# Mutating a minibinder against an Rrf2 family regulator

The target is an Rrf2 family transcriptional regulator from Bacillales.

Target sequence: MPTEKYTPTATPKWLGYALQSLVFMSGQQKSHCASNEIAEHVCSEATLTRRVLSRLVKAGIVEAREGREGGYALHRKPEDISFADVYRAIQMVEPLYAGLLDTTISGPFAEETREMFTTVINESEKQLIQVLERHTIADLIKKINEGN

Starting binder sequence: MTIEDFEKYSQKELLELLLSGELKEYAAEILYVIAVKRGASEEKAYENIKNGSFEVQFIKTLNEDQDDEAWEAFDAVFNDPEYQKAIEEAAGQ

This is the structural model for those sequences.
């Protein structure tokens, strides 16, 4: 059974839109961007964009400022925001892991199989995090500028 | 209706009013009262009426796991052109 931390509202698209939103915010001349500007740039729905921003604000990656000149901006420098920081903030459900565990609900040796699959999933998640920690928003900005 | 009228409602009742869509012309007043009930200072909440900056105010206070009804009302307001028009008109004052 999924727990509250595996809510169905956070899909892999959330991670992709979050990363691109951070690049967009980093490149603006004004200090803060409106949510609709961000949504239009990354071609995402306004509702999803606000949910993504809420999670990034809660994680301290994005600053939300009230007032006429307000909106959303990076709270950390692009070189200090790893892909792993964003991944943790979004808390998306990984379909591969859920699919593997679903096959172990019943059947002969289900408990033993589930234990092994859980071990493999945990090891895989650790490796994924390590890879994501090697890449920053600044790296993505640099790659985009090279492809200009 | 006025801010004082809406202050007599509970937050739950105000969220239900937003979801129903019955009082869209008072969106700014209702959002102000909800913000104050959620802990915003009156001065800050009032400034956000004048500036039309309610989204950011709510984003800072909403909790994905504990505020489902508030998120539903928030999305209903910020995705509805009639609500947005009322908020913009209040900000133009």
């Amino acid at each position: 059974m999924p727990t509250e931390k595996y809510t169905p509202t956070a899909t892999p698209k959330w991670l992709g839109y979050a990363l691109q939103s951070l690049v967009f915010m980093s490149g603006q001349q004004k200090s803060h961007c409106a949510s609709n500007e961000i949504a239009e740039h990354v071609c995402s729905e306004a509702t999803l964009t606000r949910r993504v921003l809420s999670r990034l604000v809660k994680a301290g990656i994005v600053e939300a400022r009230e007032g006429r000149e307000g909106g959303y901006a990076l709270h950390r420098k692009p070189e200090d925001i790893s892909f792993a920081d964003v991944y943790r903030a979004i808390q998306m459900v990984e379909p591969l892991y859920a699919g593997l565990l679903d096959t172990t609900i019943s059947g002969p040796f289900a408990e033993e199989t589930r234990e092994m699959f859980t071990t493999v999933i945990n090891e895989s998640e650790k490796q994924l995090i390590q890879v994501l920690e090697r890449h920053t928003i600044a790296d993505l900005i640099k790659k985009i500028n090279e492809g200009n | 209706m006025t801010i004082e009228d809406f202050e007599k409602y509970s937050q739950k009742e105000l969220l239900e009013l937003l979801l129903s869509g019955e009082l869209k012309e008072y969106a700014a007043e209702i959002l102000y009262v909800i913000a104050v009930k959620r802990g915003a200072s009156e001065e800050k909440a009032y400034e956000n009426i004048k500036n039309g900056s309610f989204e950011v105010q709510f984003i800072k206070t909403l909790n994905e796991d504990q505020d489902d009804e508030a998120w539903e009302a928030f999305d209903a307001v910020f995705n509805d052109p009639e609500y947005q028009k009322a908020i913009e008109e209040a900000a133009g004052q």

All structures and outcomes here are computed predictions, untested by experiment.

## Val56→Tyr and Lys60→Val

Are Val56→Tyr and Lys60→Val predicted to make the starting binder stick better?

Result: No, predicted binding is far worse. In binder helix 5, Val56 nestles against target Ala64, Arg65, Glu66, Gly71 and Tyr72. Tyrosine loses Gly71 and Tyr72, perhaps because its ring is too bulky. Val60 only grazes target Ala64, where lysine rested.

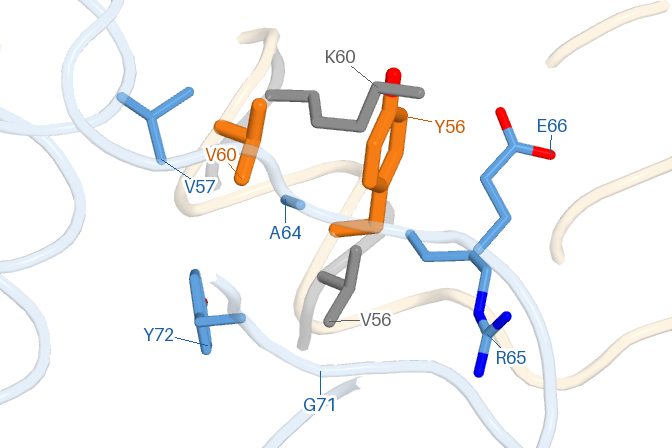
Val56→Tyr and Lys60→Val near target Ala64, Glu66 and Tyr72, with old side chains gray, new ones orange and target residues blue. These views use one predicted model apiece and draw its polar contacts as dashes; a bond that most other predictions lack is treated as absent in the text.

## Asp75→Glu and Asn79→His

Where does the mutant with Asp75→Glu and Asn79→His land relative to the running best?

Result: Far below it in predicted binding. In binder helix 6, Asp75 forms salt bridges with target Arg50 and Arg51, while Asn79 hydrogen-bonds to target Thr47 and Arg50. The mutant cannot be placed reliably. Glutamate keeps the charge, so its extra length may matter.

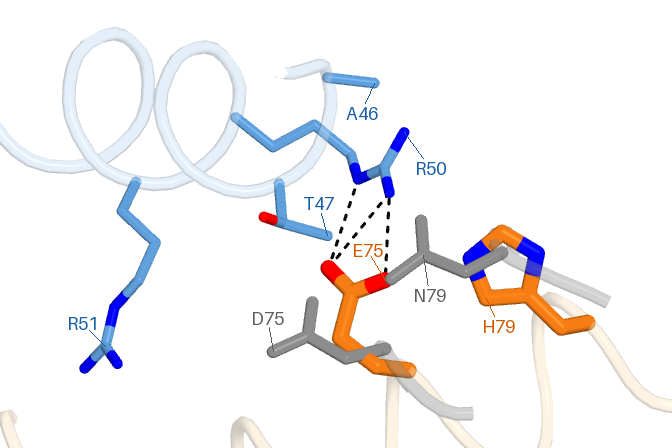
Asp75→Glu and Asn79→His near target Thr47, Arg50 and Arg51.

## Leu62→His and Asp65→Lys

Does the mutant with Leu62→His and Asp65→Lys retain less predicted affinity than the running best?

Result: Yes, far less. Its placement is uncertain, yet neither original binder loop residue touches the target steadily, so contacts do not explain the loss.

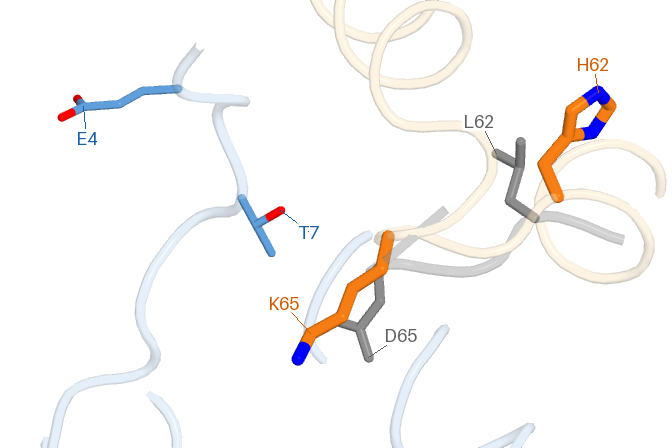
Leu62→His and Asp65→Lys with target Glu4 and Thr7.

## Glu55→Asp and Glu64→Asp

True or false: Glu55→Asp with Glu64→Asp loosens predicted binding.

Result: True, by a wide margin. Binder Glu55, in helix 5, hydrogen-bonds to target Ser35 and Tyr72, and the binder's loop residue Glu64 pairs with target Arg51. No dependable complex emerges, possibly because the shorter aspartates cannot reach these partners.

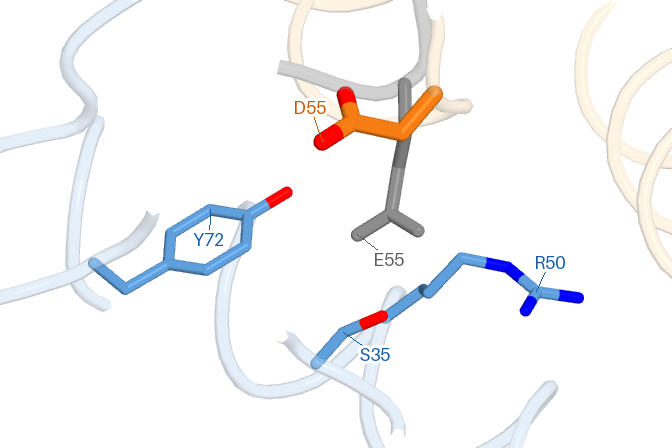
Glu55→Asp, overlaid on the earlier pose, near target Ser35, Arg50 and Tyr72.

## Ile59→Ser and Asn79→Gln

Do Ile59→Ser and Asn79→Gln damage the interface?

Result: Yes, binding is expected to suffer greatly. Binder Ile59, in helix 5, lies against target Arg50, Ser54 and Tyr72. Small, polar serine probably underfills that space, while glutamine may disturb binder Asn79's hydrogen bonds. The mutant's position is unresolved.

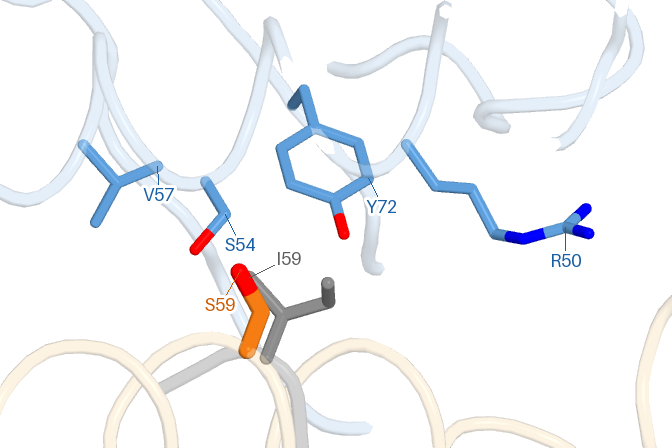
Ile59→Ser near target Arg50, Ser54 and Tyr72.

## Lys60→Pro and Asp65→Arg

Do Lys60→Pro and Asp65→Arg make the binder stickier?

Result: No, it is predicted to be far less sticky. Binder Lys60 touches target Ala64, whereas binder Asp65 has no steady partner. The mutant does not dock convincingly. Proline, lacking a backbone amide hydrogen, may distort helix 5.

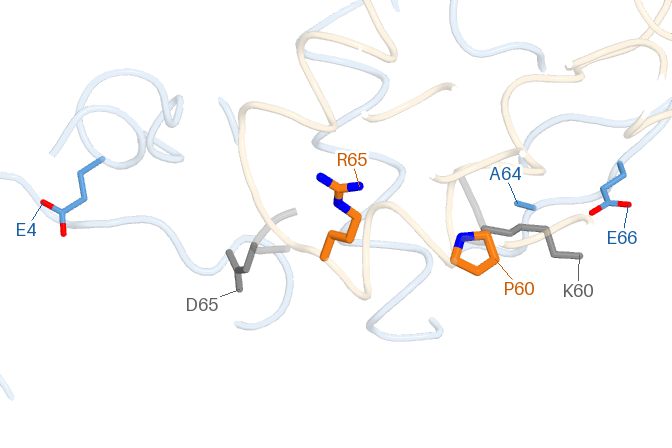
Lys60→Pro and Asp65→Arg with target Glu4, Ala64 and Glu66.

## Asp75→Tyr and Asn79→Gln

Do Asp75→Tyr and Asn79→Gln help the binder stick?

Result: No, modelled binding is much worse. Neutral tyrosine cannot reproduce binder Asp75's salt bridges to target Arg50 and Arg51, a plausible cause. Glutamine may contribute too, but the mutant's contacts cannot be trusted.

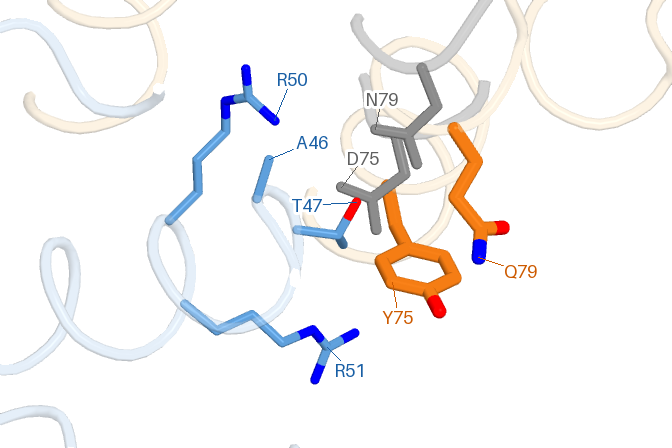
Asp75→Tyr and Asn79→Gln near target Thr47, Arg50 and Arg51.

## Glu72→Met and Asn79→Asp

Where do Glu72→Met and Asn79→Asp place the binder relative to the running best?

Result: Above it in predicted binding, and both mutations carry forward. In binder helix 6, Met72 meets target Tyr6, whereas glutamate had no steady partner. Asp79 keeps the hydrogen bond to target Thr47 and turns the one to Arg50 into a salt bridge. Elsewhere, binder Leu62, Asp65 and Asp68 gain polar links to target Lys58, Lys5 and Tyr6 respectively, while binder Glu55 stops leaning on target Tyr72. Added packing and charge pairing may both help, but neither mutation is tested alone.

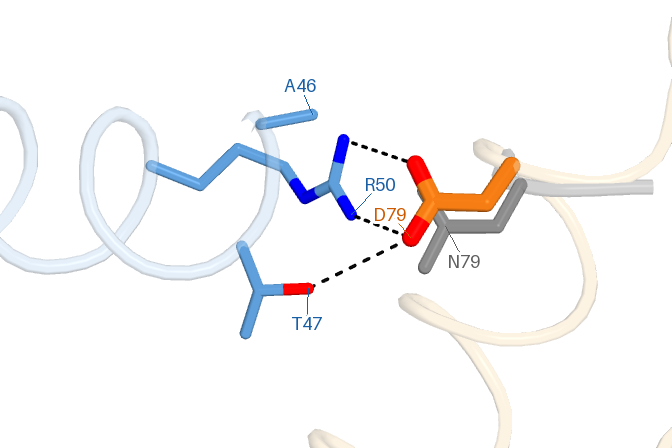
Asn79→Asp near target Ala46, Thr47 and Arg50.

## Ile59→Leu and Phe78→Tyr

Does the mutant with Ile59→Leu and Phe78→Tyr retain less computed affinity than the running best?

Result: Yes, much less. Leu59 keeps isoleucine's partners and adds target Leu53 and Val57, and either ring at binder position 78 touches target Arg50. However, binder Lys44 loses its salt bridge to target Glu66, and binder Ser53 its hydrogen bond to target Gly67. The new shapes may shift the binder's seating.

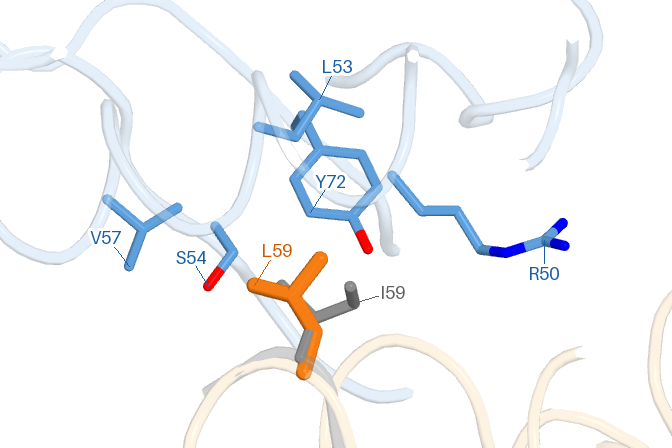
Ile59→Leu near target Arg50, Leu53, Ser54, Val57 and Tyr72.

## Trp71→Val and Asp79→Trp

True or false: the mutant with Trp71→Val and Asp79→Trp binds less tightly than the running best.

Result: True, predicted binding is far weaker. Binder Trp71, in helix 6, spans target Tyr6, Arg50, Arg51 and Ser54, a surface probably too broad for valine. Replacing Asp79 also removes a charge facing target Arg50. No reliable arrangement emerges.

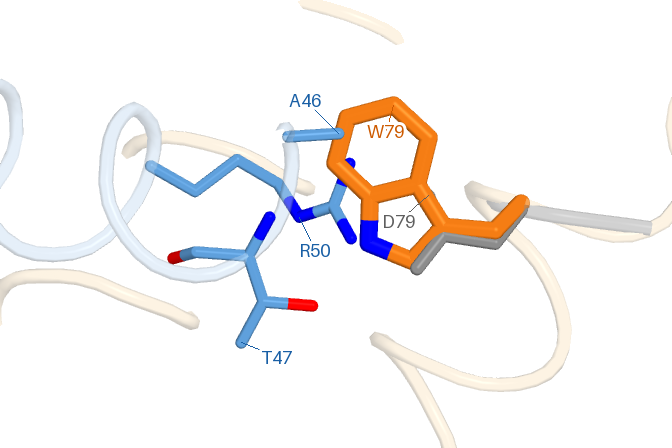
Asp79→Trp, overlaid on the earlier pose, near target Thr47 and Arg50.

## Asn51→Tyr and Gln57→Lys

Do Asn51→Tyr and Gln57→Lys harm the interface?

Result: No, predicted binding benefits, and both mutations join the running best. Tyr51, in binder helix 4, keeps asparagine's partners, target Gly67 and Arg68. Lys57, like glutamine, touches target Glu66, which loses its salt bridge to binder Lys44. The contacts show no clear gain, though a broader ring or a positive charge near that glutamate might help.

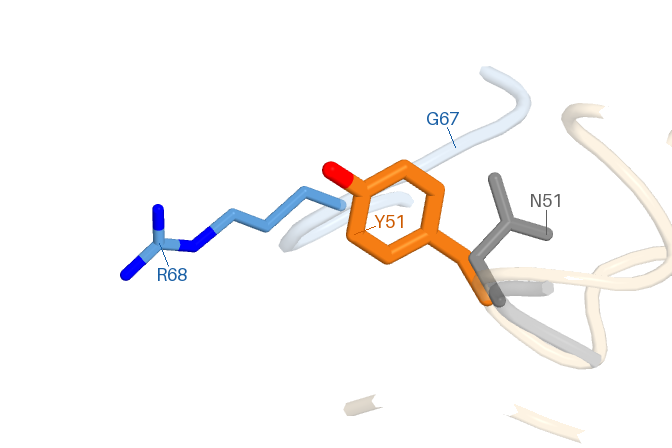
Asn51→Tyr near target Gly67 and Arg68.

## Tyr51→Gln and Glu69→Ile

Is the binder stickier with Tyr51→Gln and Glu69→Ile?

Result: No, it is modelled as much less sticky. Gln51 keeps target Gly67 but loses Arg68, and Ile69 in helix 6 gives up glutamate's contact with target Met1. Binder Asn48 and Ser53 also lose hydrogen bonds to target Glu66 and Gly67, suggesting a poorer fit along that loop.

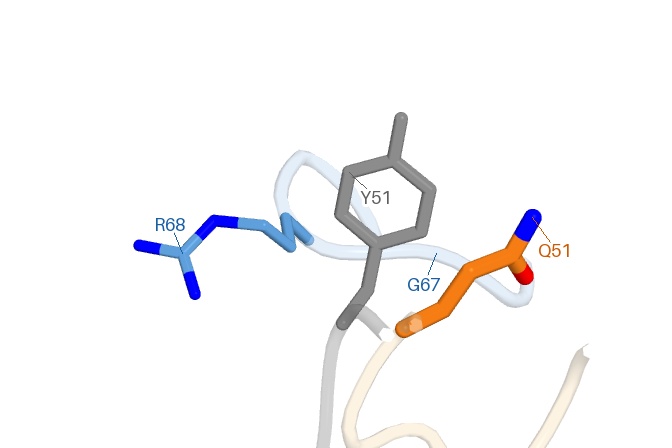
Tyr51→Gln near target Gly67 and Arg68.

## Met72→Phe and Asp79→His

Do Met72→Phe and Asp79→His make the binder stick better?

Result: No, predicted binding is worse. Phe72 still touches target Tyr6, but binder Trp71 and Asp75 lose interactions with it. His79 hydrogen-bonds to target Thr47 and Arg50, which may not compensate for losing aspartate's salt bridge.

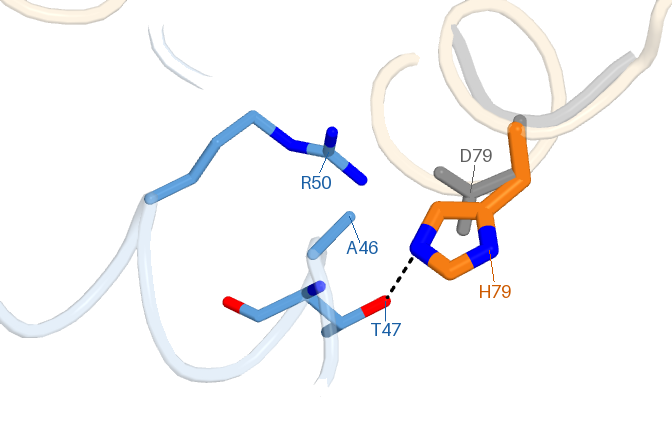
Asp79→His near target Ala46, Thr47 and Arg50.

## Lys12→Ile and Asp65→Lys

Where does the mutant with Lys12→Ile and Asp65→Lys stand against the running best?

Result: Far below it in computed binding. Lys12, in binder helix 2, only brushes target Met1, but binder Asp65 now pairs with target Lys5. Reversing that charge could cause repulsion, although the mutant's placement is uncertain.

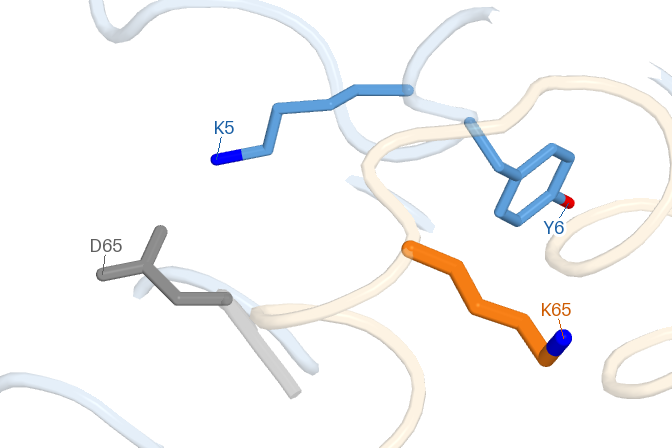
Asp65→Lys, overlaid on the earlier pose, near target Lys5 and Tyr6.

## Leu19→Met and Leu62→Phe

Do Leu19→Met and Leu62→Phe leave the binder with less affinity?

Result: No, predicted affinity is about the same, and the running best stays. Binder position 19, in helix 2, loses target Met1, and position 62 loses its backbone hydrogen bond to target Lys58. These contacts may be dispensable, or offset by a salt bridge gained between binder Glu64 and target Arg51.

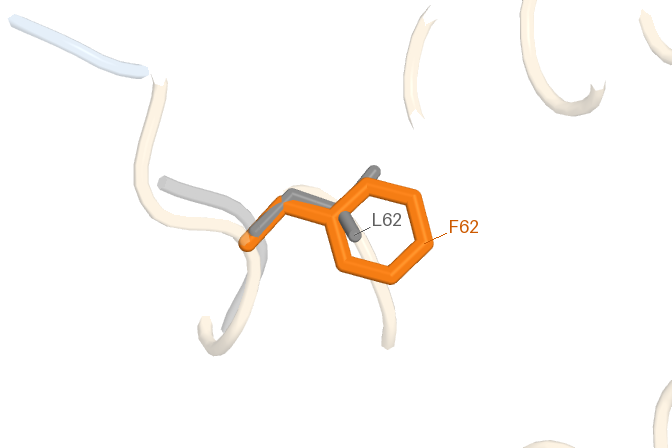
Leu62→Phe, with no target residue close enough to draw.

## Ile59→Met and Glu64→Leu

True or false: Ile59→Met with Glu64→Leu weakens predicted binding.

Result: True, and greatly. Flexible methionine may fit target Arg50, Ser54 and Tyr72 less well than isoleucine, and leucine cannot keep binder Glu64's salt bridge, now with target Arg55. The mutant has no well-defined binding position.

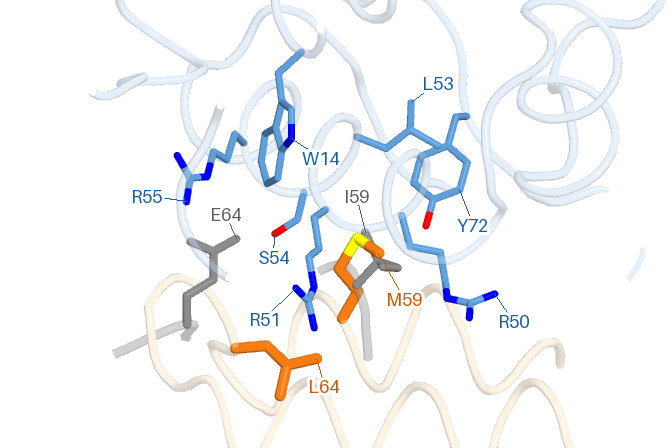
Ile59→Met and Glu64→Leu near target Arg50, Ser54, Arg55 and Tyr72.

## Glu69→Pro and Asp79→Trp

Would Glu69→Pro and Asp79→Trp damage the interface?

Result: Yes, predicted binding suffers badly. Binder Glu69 touches target Met1, and binder Asp79 pairs with target Arg50. Proline may disturb helix 6, while tryptophan trades charge for bulk. The complex is too uncertain to show new contacts.

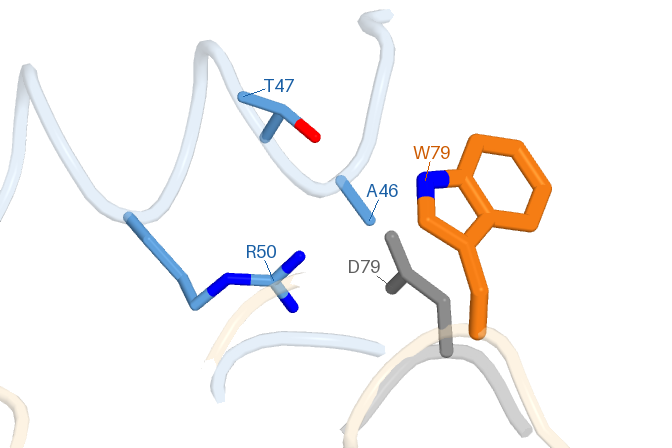
Asp79→Trp, overlaid on the earlier pose, near target Ala46, Thr47 and Arg50.

## What the predictions favor

The overall best carries Asn51→Tyr, Gln57→Lys, Glu72→Met and Asn79→Asp, and is predicted to bind far better than the start.

Final binder sequence: MTIEDFEKYSQKELLELLLSGELKEYAAEILYVIAVKRGASEEKAYENIKYGSFEVKFIKTLNEDQDDEAWMAFDAVFDDPEYQKAIEEAAGQ

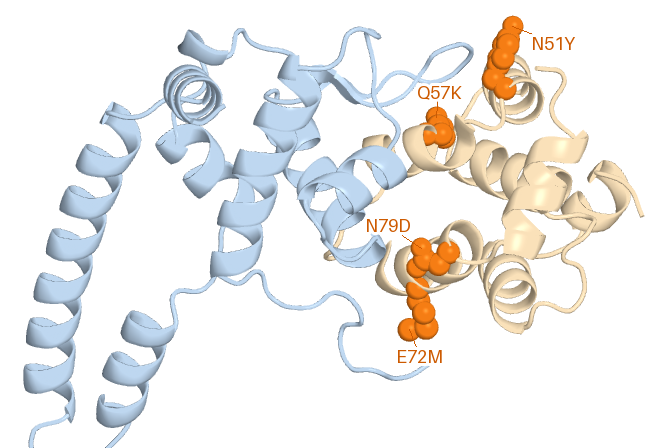
The final complex, with the target pale blue, the binder pale orange and mutated side chains as orange spheres.

The predictions favor acidic binder residues facing the target's positive charges: Asp75 and Asp79 at target Arg50, Asp75 also at Arg51, Glu64 at Arg55 and Asp65 at Lys5. They also favor keeping binder Glu55, which reaches target Ser35.

For packing, they favor binder Val56 and Ile59 against target Tyr72, and the larger Trp71 and Met72 against target Tyr6. Binder Tyr51 and Lys57 appear to suit the target loop from Glu66 to Arg68.

Because mutations come in pairs, each preference is an inference. Together, the predictions argue against removing, reversing or resizing the binder's salt-bridging acids, reshaping Val56 or Ile59, shrinking Trp71, and putting proline in the interface helices.